Mutations in an antibody Fv designed against a DUF86 domain-containing protein

The target is a DUF86 domain-containing protein from Candidatus Pacearchaeota archaeon.

Target sequence: MKFDIDSFKKRYDQCKDKNRYQGVDKDIYRYYFKSSKNDLSKSQDELLSRNLFWSIVALDSSVSQFIHGISIEKSGLRPKSRVCAENLVFAEEFLSEDEYIVIQNIRELRNKAVYDALFRDDLDSSVIKGLMGQLEDIFIKFGVENDW

Starting Fv, with heavy (H:) and light (L:) chains each numbered sequentially: VH: DVQLQESGPSLVKPSQTLSLTCSVTGDLRHIYGWSWIRKFPGNRLEYMGYVLTGDHTYYNPSLKSRISITRDTSKNQYYLDLNSVTTEDTATYYCANRYPEYWGQGTLVTVSA VL: DIVLTQSPATLSVTPGNSVSLSCRASQSVLKLLHWYQQKSHESPRLLIKAAGLLASGIPSRFSGSGSGTDFTLSINSVETEDFGMYFCQQSLLRIPTFGGGTKLEIK

Every structure and every effect on binding described here comes from computation, not from experiment.

When H:Y32R and L:K31R are put into the binder together, predicted affinity for the target falls sharply. In the starting design, which serves as the parent, H:Tyr32 in CDR-H1 rests against target Lys141. L:Lys31 in CDR-L1 forms a salt bridge with target Glu108 and a hydrogen bond from its backbone to target Asn105. The mutant cannot be placed reliably on the target, so its contacts are unknown. An arginine beside target Lys141 could be repelled by the like charge, but the effects of the two mutations cannot be separated. Neither is kept.

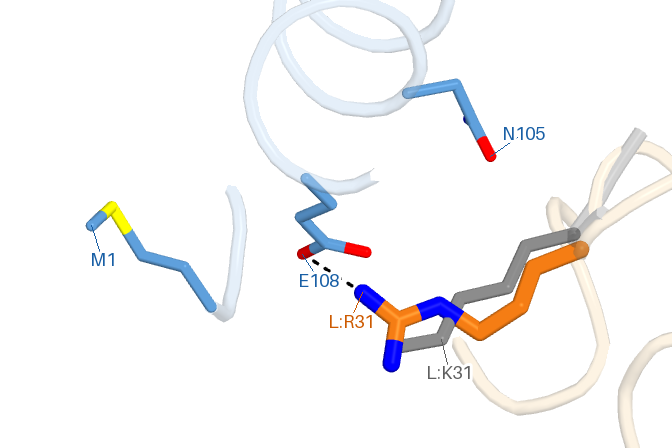
Close-up of L:K31R, with the old side chain in gray, the new one in orange, and target Met1, Asn105 and Glu108 in blue. Only one of the repeated predictions is pictured each time, with dashes for its possible hydrogen bonds; a bond that most other predictions lack is treated as absent in the text.

By the model's reckoning, the H:Y50D mutant is a much weaker binder than the parent. H:Tyr50 in CDR-H2 hydrogen-bonds to target Asp137, and no dependable complex emerges once it is replaced. Aspartate is shorter, lacks the donor hydroxyl and would bring negative charge toward a carboxylate, any of which could account for the loss. The tyrosine stays.

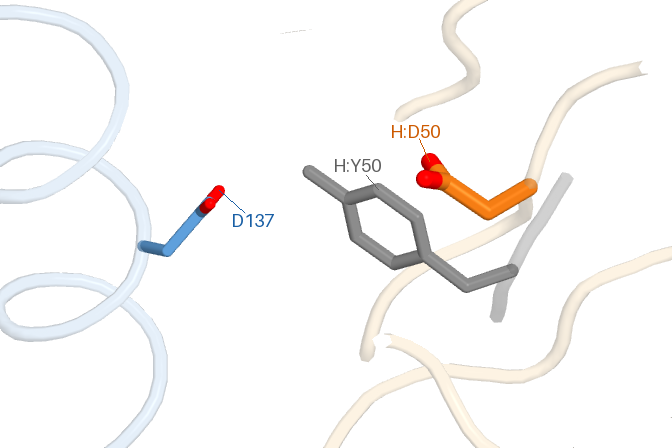
Close-up of H:Y50D with target Asp137.

Put simply, L:L92I is predicted to make the binder hold the target far less tightly. L:Leu92 in CDR-L3 lies against target Val127, Gly130 and Leu131, and its backbone hydrogen-bonds to target Gln134. Isoleucine still meets the valine and leucine but loses the glycine contact and the hydrogen bond, while L:Leu30 gains a contact with target Leu109. Both isomers are hydrophobic, so shape is the likely cause: branching next to the backbone may keep the loop from settling close to the helix. The parent is retained.

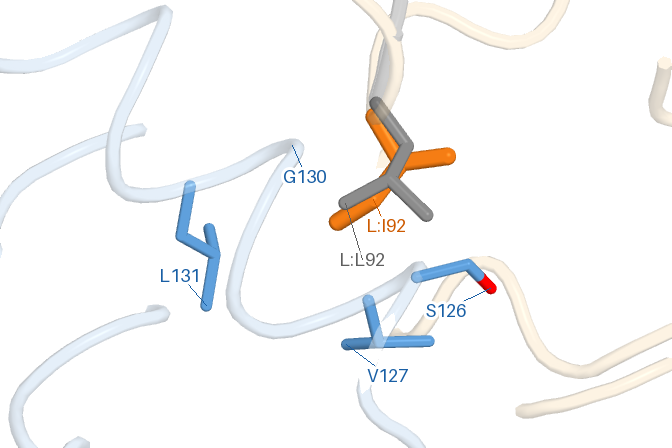
Close-up of L:L92I with target Ser126, Val127, Gly130 and Leu131.

Binding to the target after L:L53M is predicted to improve. L:Leu53 in CDR-L2 contacts target Lys2, Glu97 and Ile101. Methionine keeps the latter two and exchanges the lysine for target Met1 and Phe3. Its longer, unbranched side chain probably fits better among the nonpolar groups where the target's N-terminus meets the helix. This mutant becomes the parent.

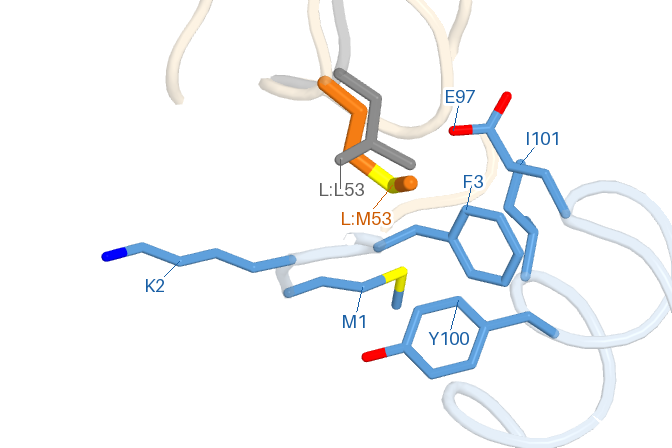
Close-up of L:L53M with target Met1, Lys2, Phe3, Glu97, Tyr100 and Ile101.

For the mutant carrying L:Q27H and L:R94N, computed affinity declines steeply. L:Gln27 in CDR-L1 hydrogen-bonds to target Ser126, whereas histidine only grazes target Asp124. L:Arg94 in CDR-L3 forms salt bridges with target Glu136 and Asp137 and a hydrogen bond to the backbone of target Gly133. Asparagine still lies against that glycine and hydrogen-bonds to the aspartate, but it has no charge to pair with the acidic patch. The missing salt bridges are a plausible cause, although L:Q27H may also contribute. Both mutations are discarded.

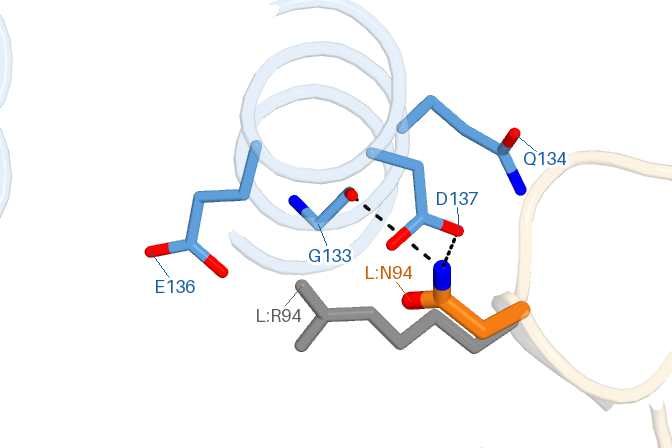
Close-up of L:R94N with target Gly133, Gln134, Glu136 and Asp137.

When H:Y32M and L:L30D are introduced, modelled affinity falls by a wide margin. In the parent, H:Tyr32 contacts target Lys141, and L:Leu30 in CDR-L1 covers target Asn105, Val127 and Leu131. The mutant's position on the target is too uncertain to assign contacts. Burying aspartate against valine and leucine would be expected to be costly, but an effect of the methionine cannot be excluded. The parent is unchanged.

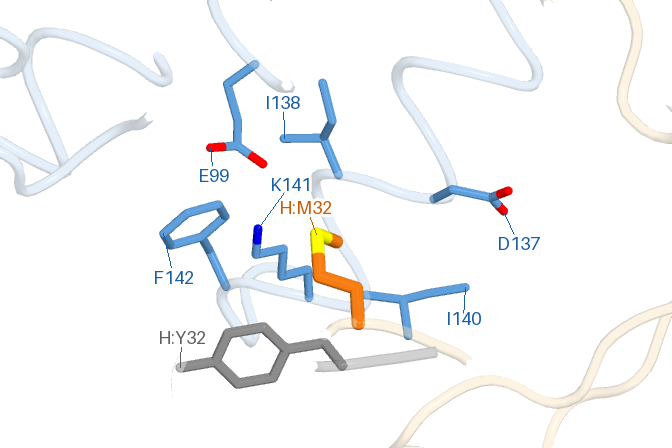
Close-up of H:Y32M, with the mutant laid onto the parent's pose, showing target Glu99, Asp137, Ile138, Ile140, Lys141 and Phe142.

According to the model, the mutant with H:Y32N and H:G33A is a stronger binder than the parent. H:Asn32 rests against target Lys141 as the tyrosine did, and neither glycine nor alanine at H:33 makes a persistent target contact. The gains lie elsewhere: the backbone of H:His30 now hydrogen-bonds to target Lys141, and L:Lys49 adds packing against target Glu97. A smaller residue at H:32 and a less flexible one at H:33 may settle CDR-H1 into a more suitable shape, though neither can be credited alone. Both are carried forward in the new parent.

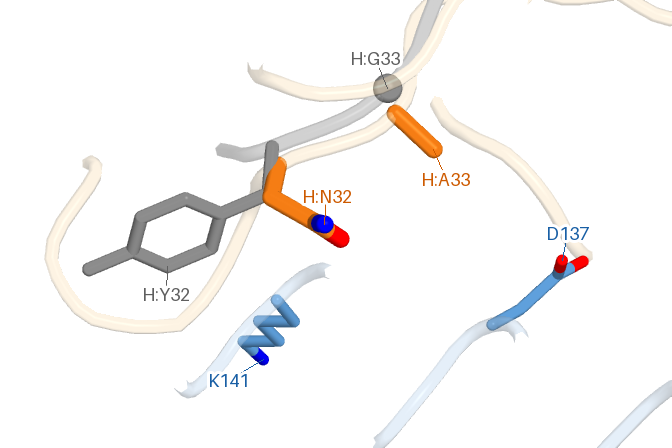
Close-up of H:Y32N and H:G33A with target Asp137 and Lys141.

In short, H:H30S, H:H56K and H:R98K together are predicted to leave the binder holding the target about as tightly as before. H:Ser30 keeps the backbone hydrogen bond to target Lys141 but gives up the histidine's contact with target Ser96. H:Lys56 in CDR-H2 loses the contact with target Ile140, and the packing of L:Lys49 against target Glu97 also goes. In CDR-H3, H:Lys98 reproduces the arginine's hydrogen bond to target Gln134 and salt bridge with target Asp137. The preserved polar bonds may matter more than the lost packing, or opposing effects may cancel. This mutant is not adopted.

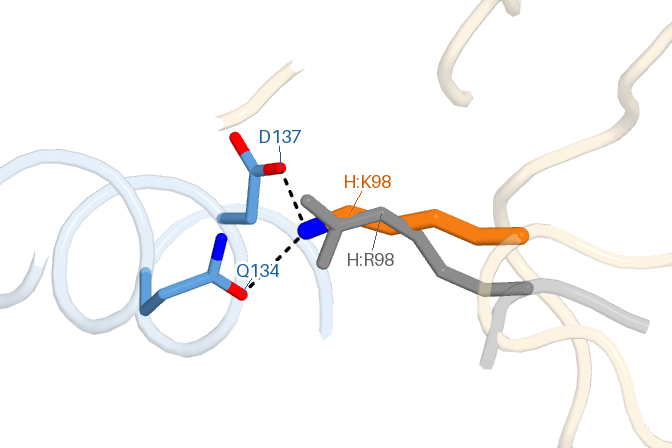
Close-up of H:R98K with target Gln134 and Asp137.

Predicted binding after H:G54N is essentially unchanged. H:Gly54 in CDR-H2 has no lasting contact with the target, whereas asparagine reaches target Ile140. However, H:Leu52 and H:His56 both lose contact with that isoleucine, and L:Lys49 loses its packing against target Glu97. The new contact appears merely to substitute for existing ones, and the glycine is retained.

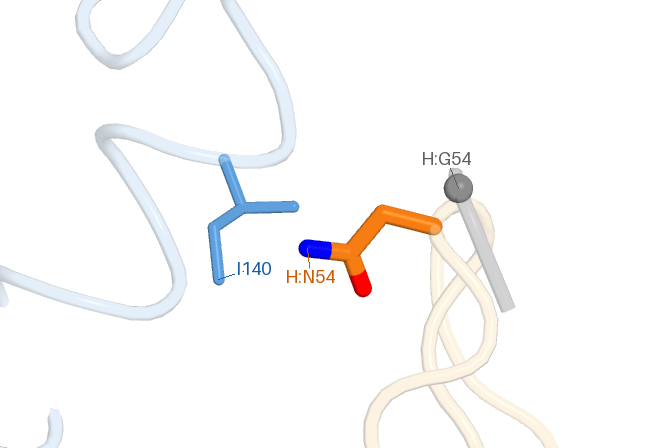
Close-up of H:G54N with target Ile140.

For the CDR-H2 mutant carrying H:L52Y and H:T53I, predicted affinity declines greatly. H:Tyr52 keeps the leucine's contacts with target Asp137 and Ile140 and adds a hydrogen bond to the aspartate's backbone. H:Ile53 lies against target Lys141, whereas threonine only brushed target Ile140. Meanwhile, the backbone hydrogen bonds from H:His30 to target Lys141 and from L:Leu93 to target Gln134 disappear, as does the packing of H:Tyr50 against target Asp137. The bulkier pair may shift the Fv on the helix, costing more across the interface than it gains locally. Neither mutation is kept.

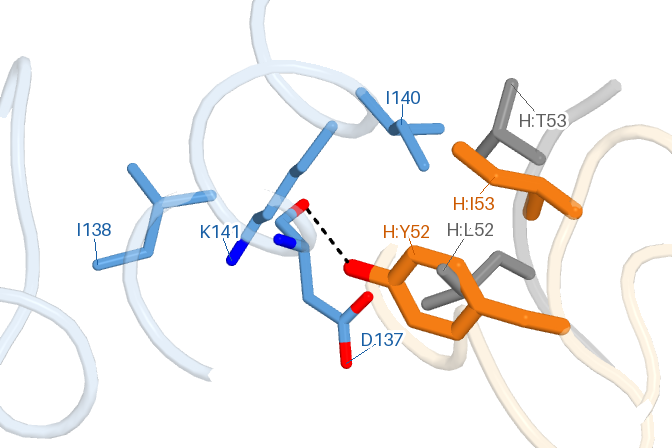
Close-up of H:L52Y and H:T53I with target Asp137, Ile138, Ile140 and Lys141.

When H:N32D and H:R98D are put into the binder, computed affinity drops sharply. H:Asp32 adds a salt bridge to the existing contact with target Lys141, but it also sits near target Asp98 and Glu99. H:Asp98 loses the arginine's bonds to target Gln134 and Asp137 and likewise lies close to target Asp98. H:Tyr99 gains a hydrogen bond to target Asp98, while L:Leu93 loses its backbone bond to target Gln134. Repulsion from this acidic surface, together with the broken bonds, probably outweighs the gains. The parent stands.

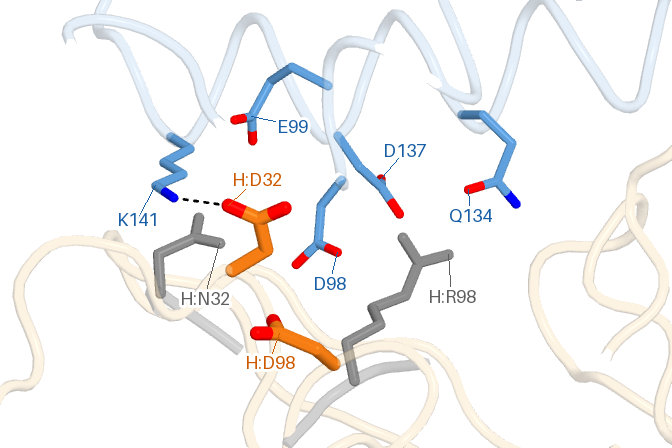
Close-up of H:N32D and H:R98D with target Asp98, Glu99, Gln134, Asp137 and Lys141.

By the model's estimate, the L:A55E mutant is a weaker binder than the parent. L:Ala55 in CDR-L2 makes no consistent target contact, but glutamate brings a negative charge close to target Glu97, and L:Lys49 loses its packing against that residue. A position outside the contact surface can apparently still do harm through charge repulsion. The alanine stays.

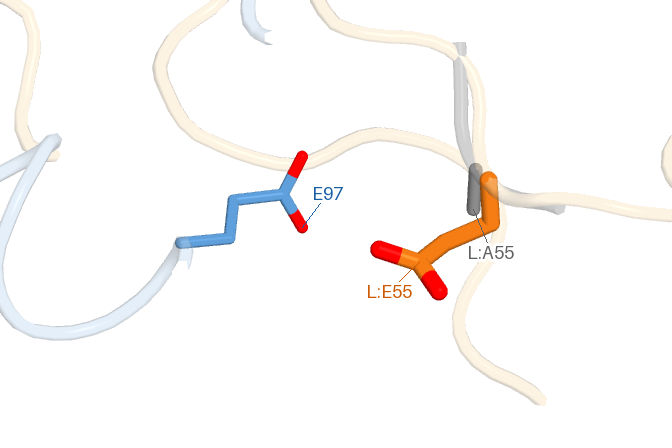
Close-up of L:A55E with target Glu97.

Put plainly, L:K49V is expected to make the binder stick to the target much less tightly. The framework residue L:Lys49 lies along target Glu97 and Ile101 and forms a salt bridge with the glutamate, whereas valine contacts only target Met1. The losses spread to the contact of L:Met53 with target Glu97, the salt bridge of L:Lys31 with target Glu108 and the backbone bond of H:His30 to target Lys141. This suggests that the lysine's length and charge help position the whole Fv. The mutation is rejected.

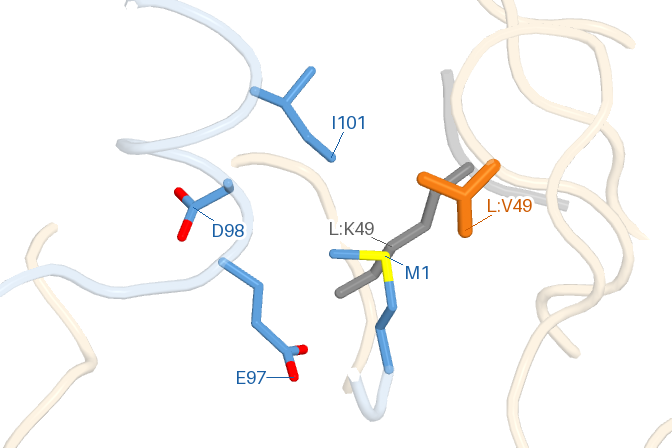
Close-up of L:K49V with target Met1, Glu97, Asp98 and Ile101.

For the H:Y99L mutant, modelled affinity holds about steady. H:Tyr99 in CDR-H3 rests against target Asp98 and hydrogen-bonds to target Gln134, while leucine makes no sustained contact. The contacts alone do not explain why this costs so little. The parent keeps its tyrosine.

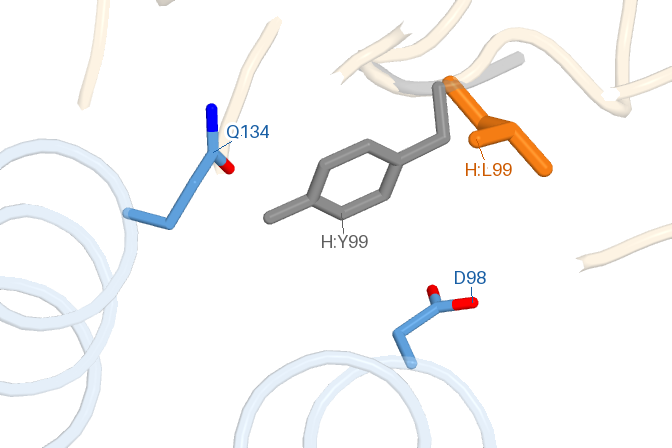
Close-up of H:Y99L with target Asp98 and Gln134.

When H:I31K, H:R98K and L:K31T are introduced together, predicted affinity rises. H:Ile31 in CDR-H1 only skims target Lys141, and the lysine lightly touches both that residue and target Asp98, perhaps benefiting from the nearby negative charge. H:Lys98 preserves the arginine's bonds to target Gln134 and Asp137. L:Thr31 gives up the lysine's contact with target Met1 and salt bridge with target Glu108, but it keeps the backbone bond to target Asn105 and adds a side-chain hydrogen bond to it. No single mutation can be credited, since none is tested alone. All three are kept.

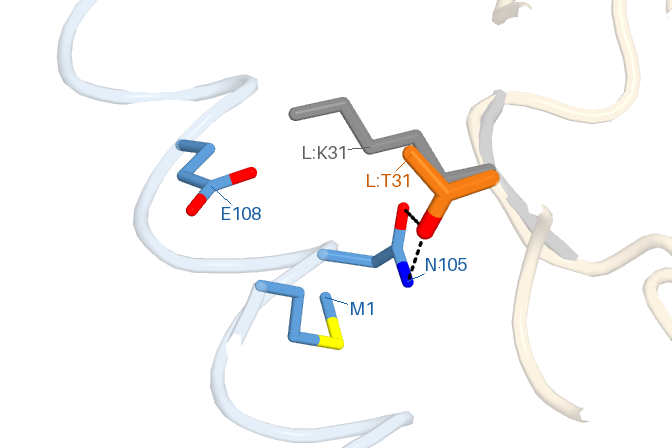
Close-up of L:K31T with target Met1, Asn105 and Glu108.

This mutant is the best design overall and is predicted to bind far more strongly than the starting Fv. It carries H:I31K, H:Y32N, H:G33A, H:R98K, L:K31T and L:L53M.

Final sequence: VH: DVQLQESGPSLVKPSQTLSLTCSVTGDLRHKNAWSWIRKFPGNRLEYMGYVLTGDHTYYNPSLKSRISITRDTSKNQYYLDLNSVTTEDTATYYCANKYPEYWGQGTLVTVSA VL: DIVLTQSPATLSVTPGNSVSLSCRASQSVLTLLHWYQQKSHESPRLLIKAAGMLASGIPSRFSGSGSGTDFTLSINSVETEDFGMYFCQQSLLRIPTFGGGTKLEIK

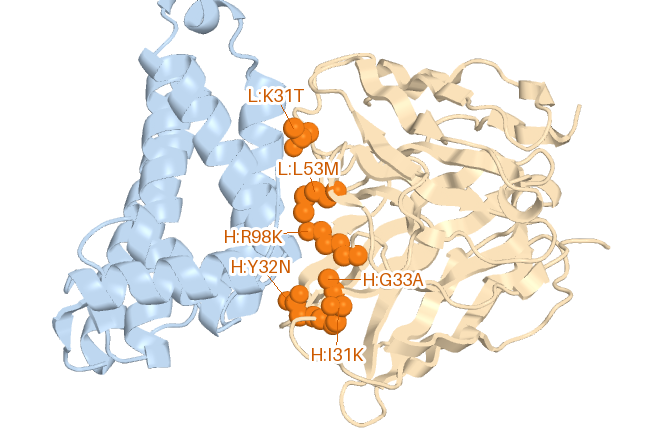
The whole final complex, with the target in pale blue, the binder in pale orange and the side chains that differ from the start as orange spheres.

The predictions favor a binder that meets the target's acidic patches with long, positively charged side chains: L:Lys49 at target Glu97 and Asp98, L:Arg94 at target Glu136 and Asp137, and lysine or arginine at H:98 for target Gln134 and Asp137. They also favor well-fitted nonpolar residues, with L:Leu30 and L:Leu92 over target Val127 and Leu131, and L:Met53 against target Met1, Phe3 and Ile101. H:Tyr50 supplies a hydrogen bond to target Asp137, and the loop backbones bond to target Asn105, Gln134 and Lys141. Small polar residues at H:32 and L:31, alanine at H:33 and lysine at H:31 are supported only in the combinations tried, while H:99 tolerates leucine.

The predictions disfavor new carboxylates near the acidic patches, as at H:50 and L:55, a short neutral residue at L:49 and beta-branching at L:92. On the weaker evidence of paired mutations, they also count against aspartate at H:32, H:98 or L:30, loss of the charge at L:94, and added bulk at H:52 and H:53.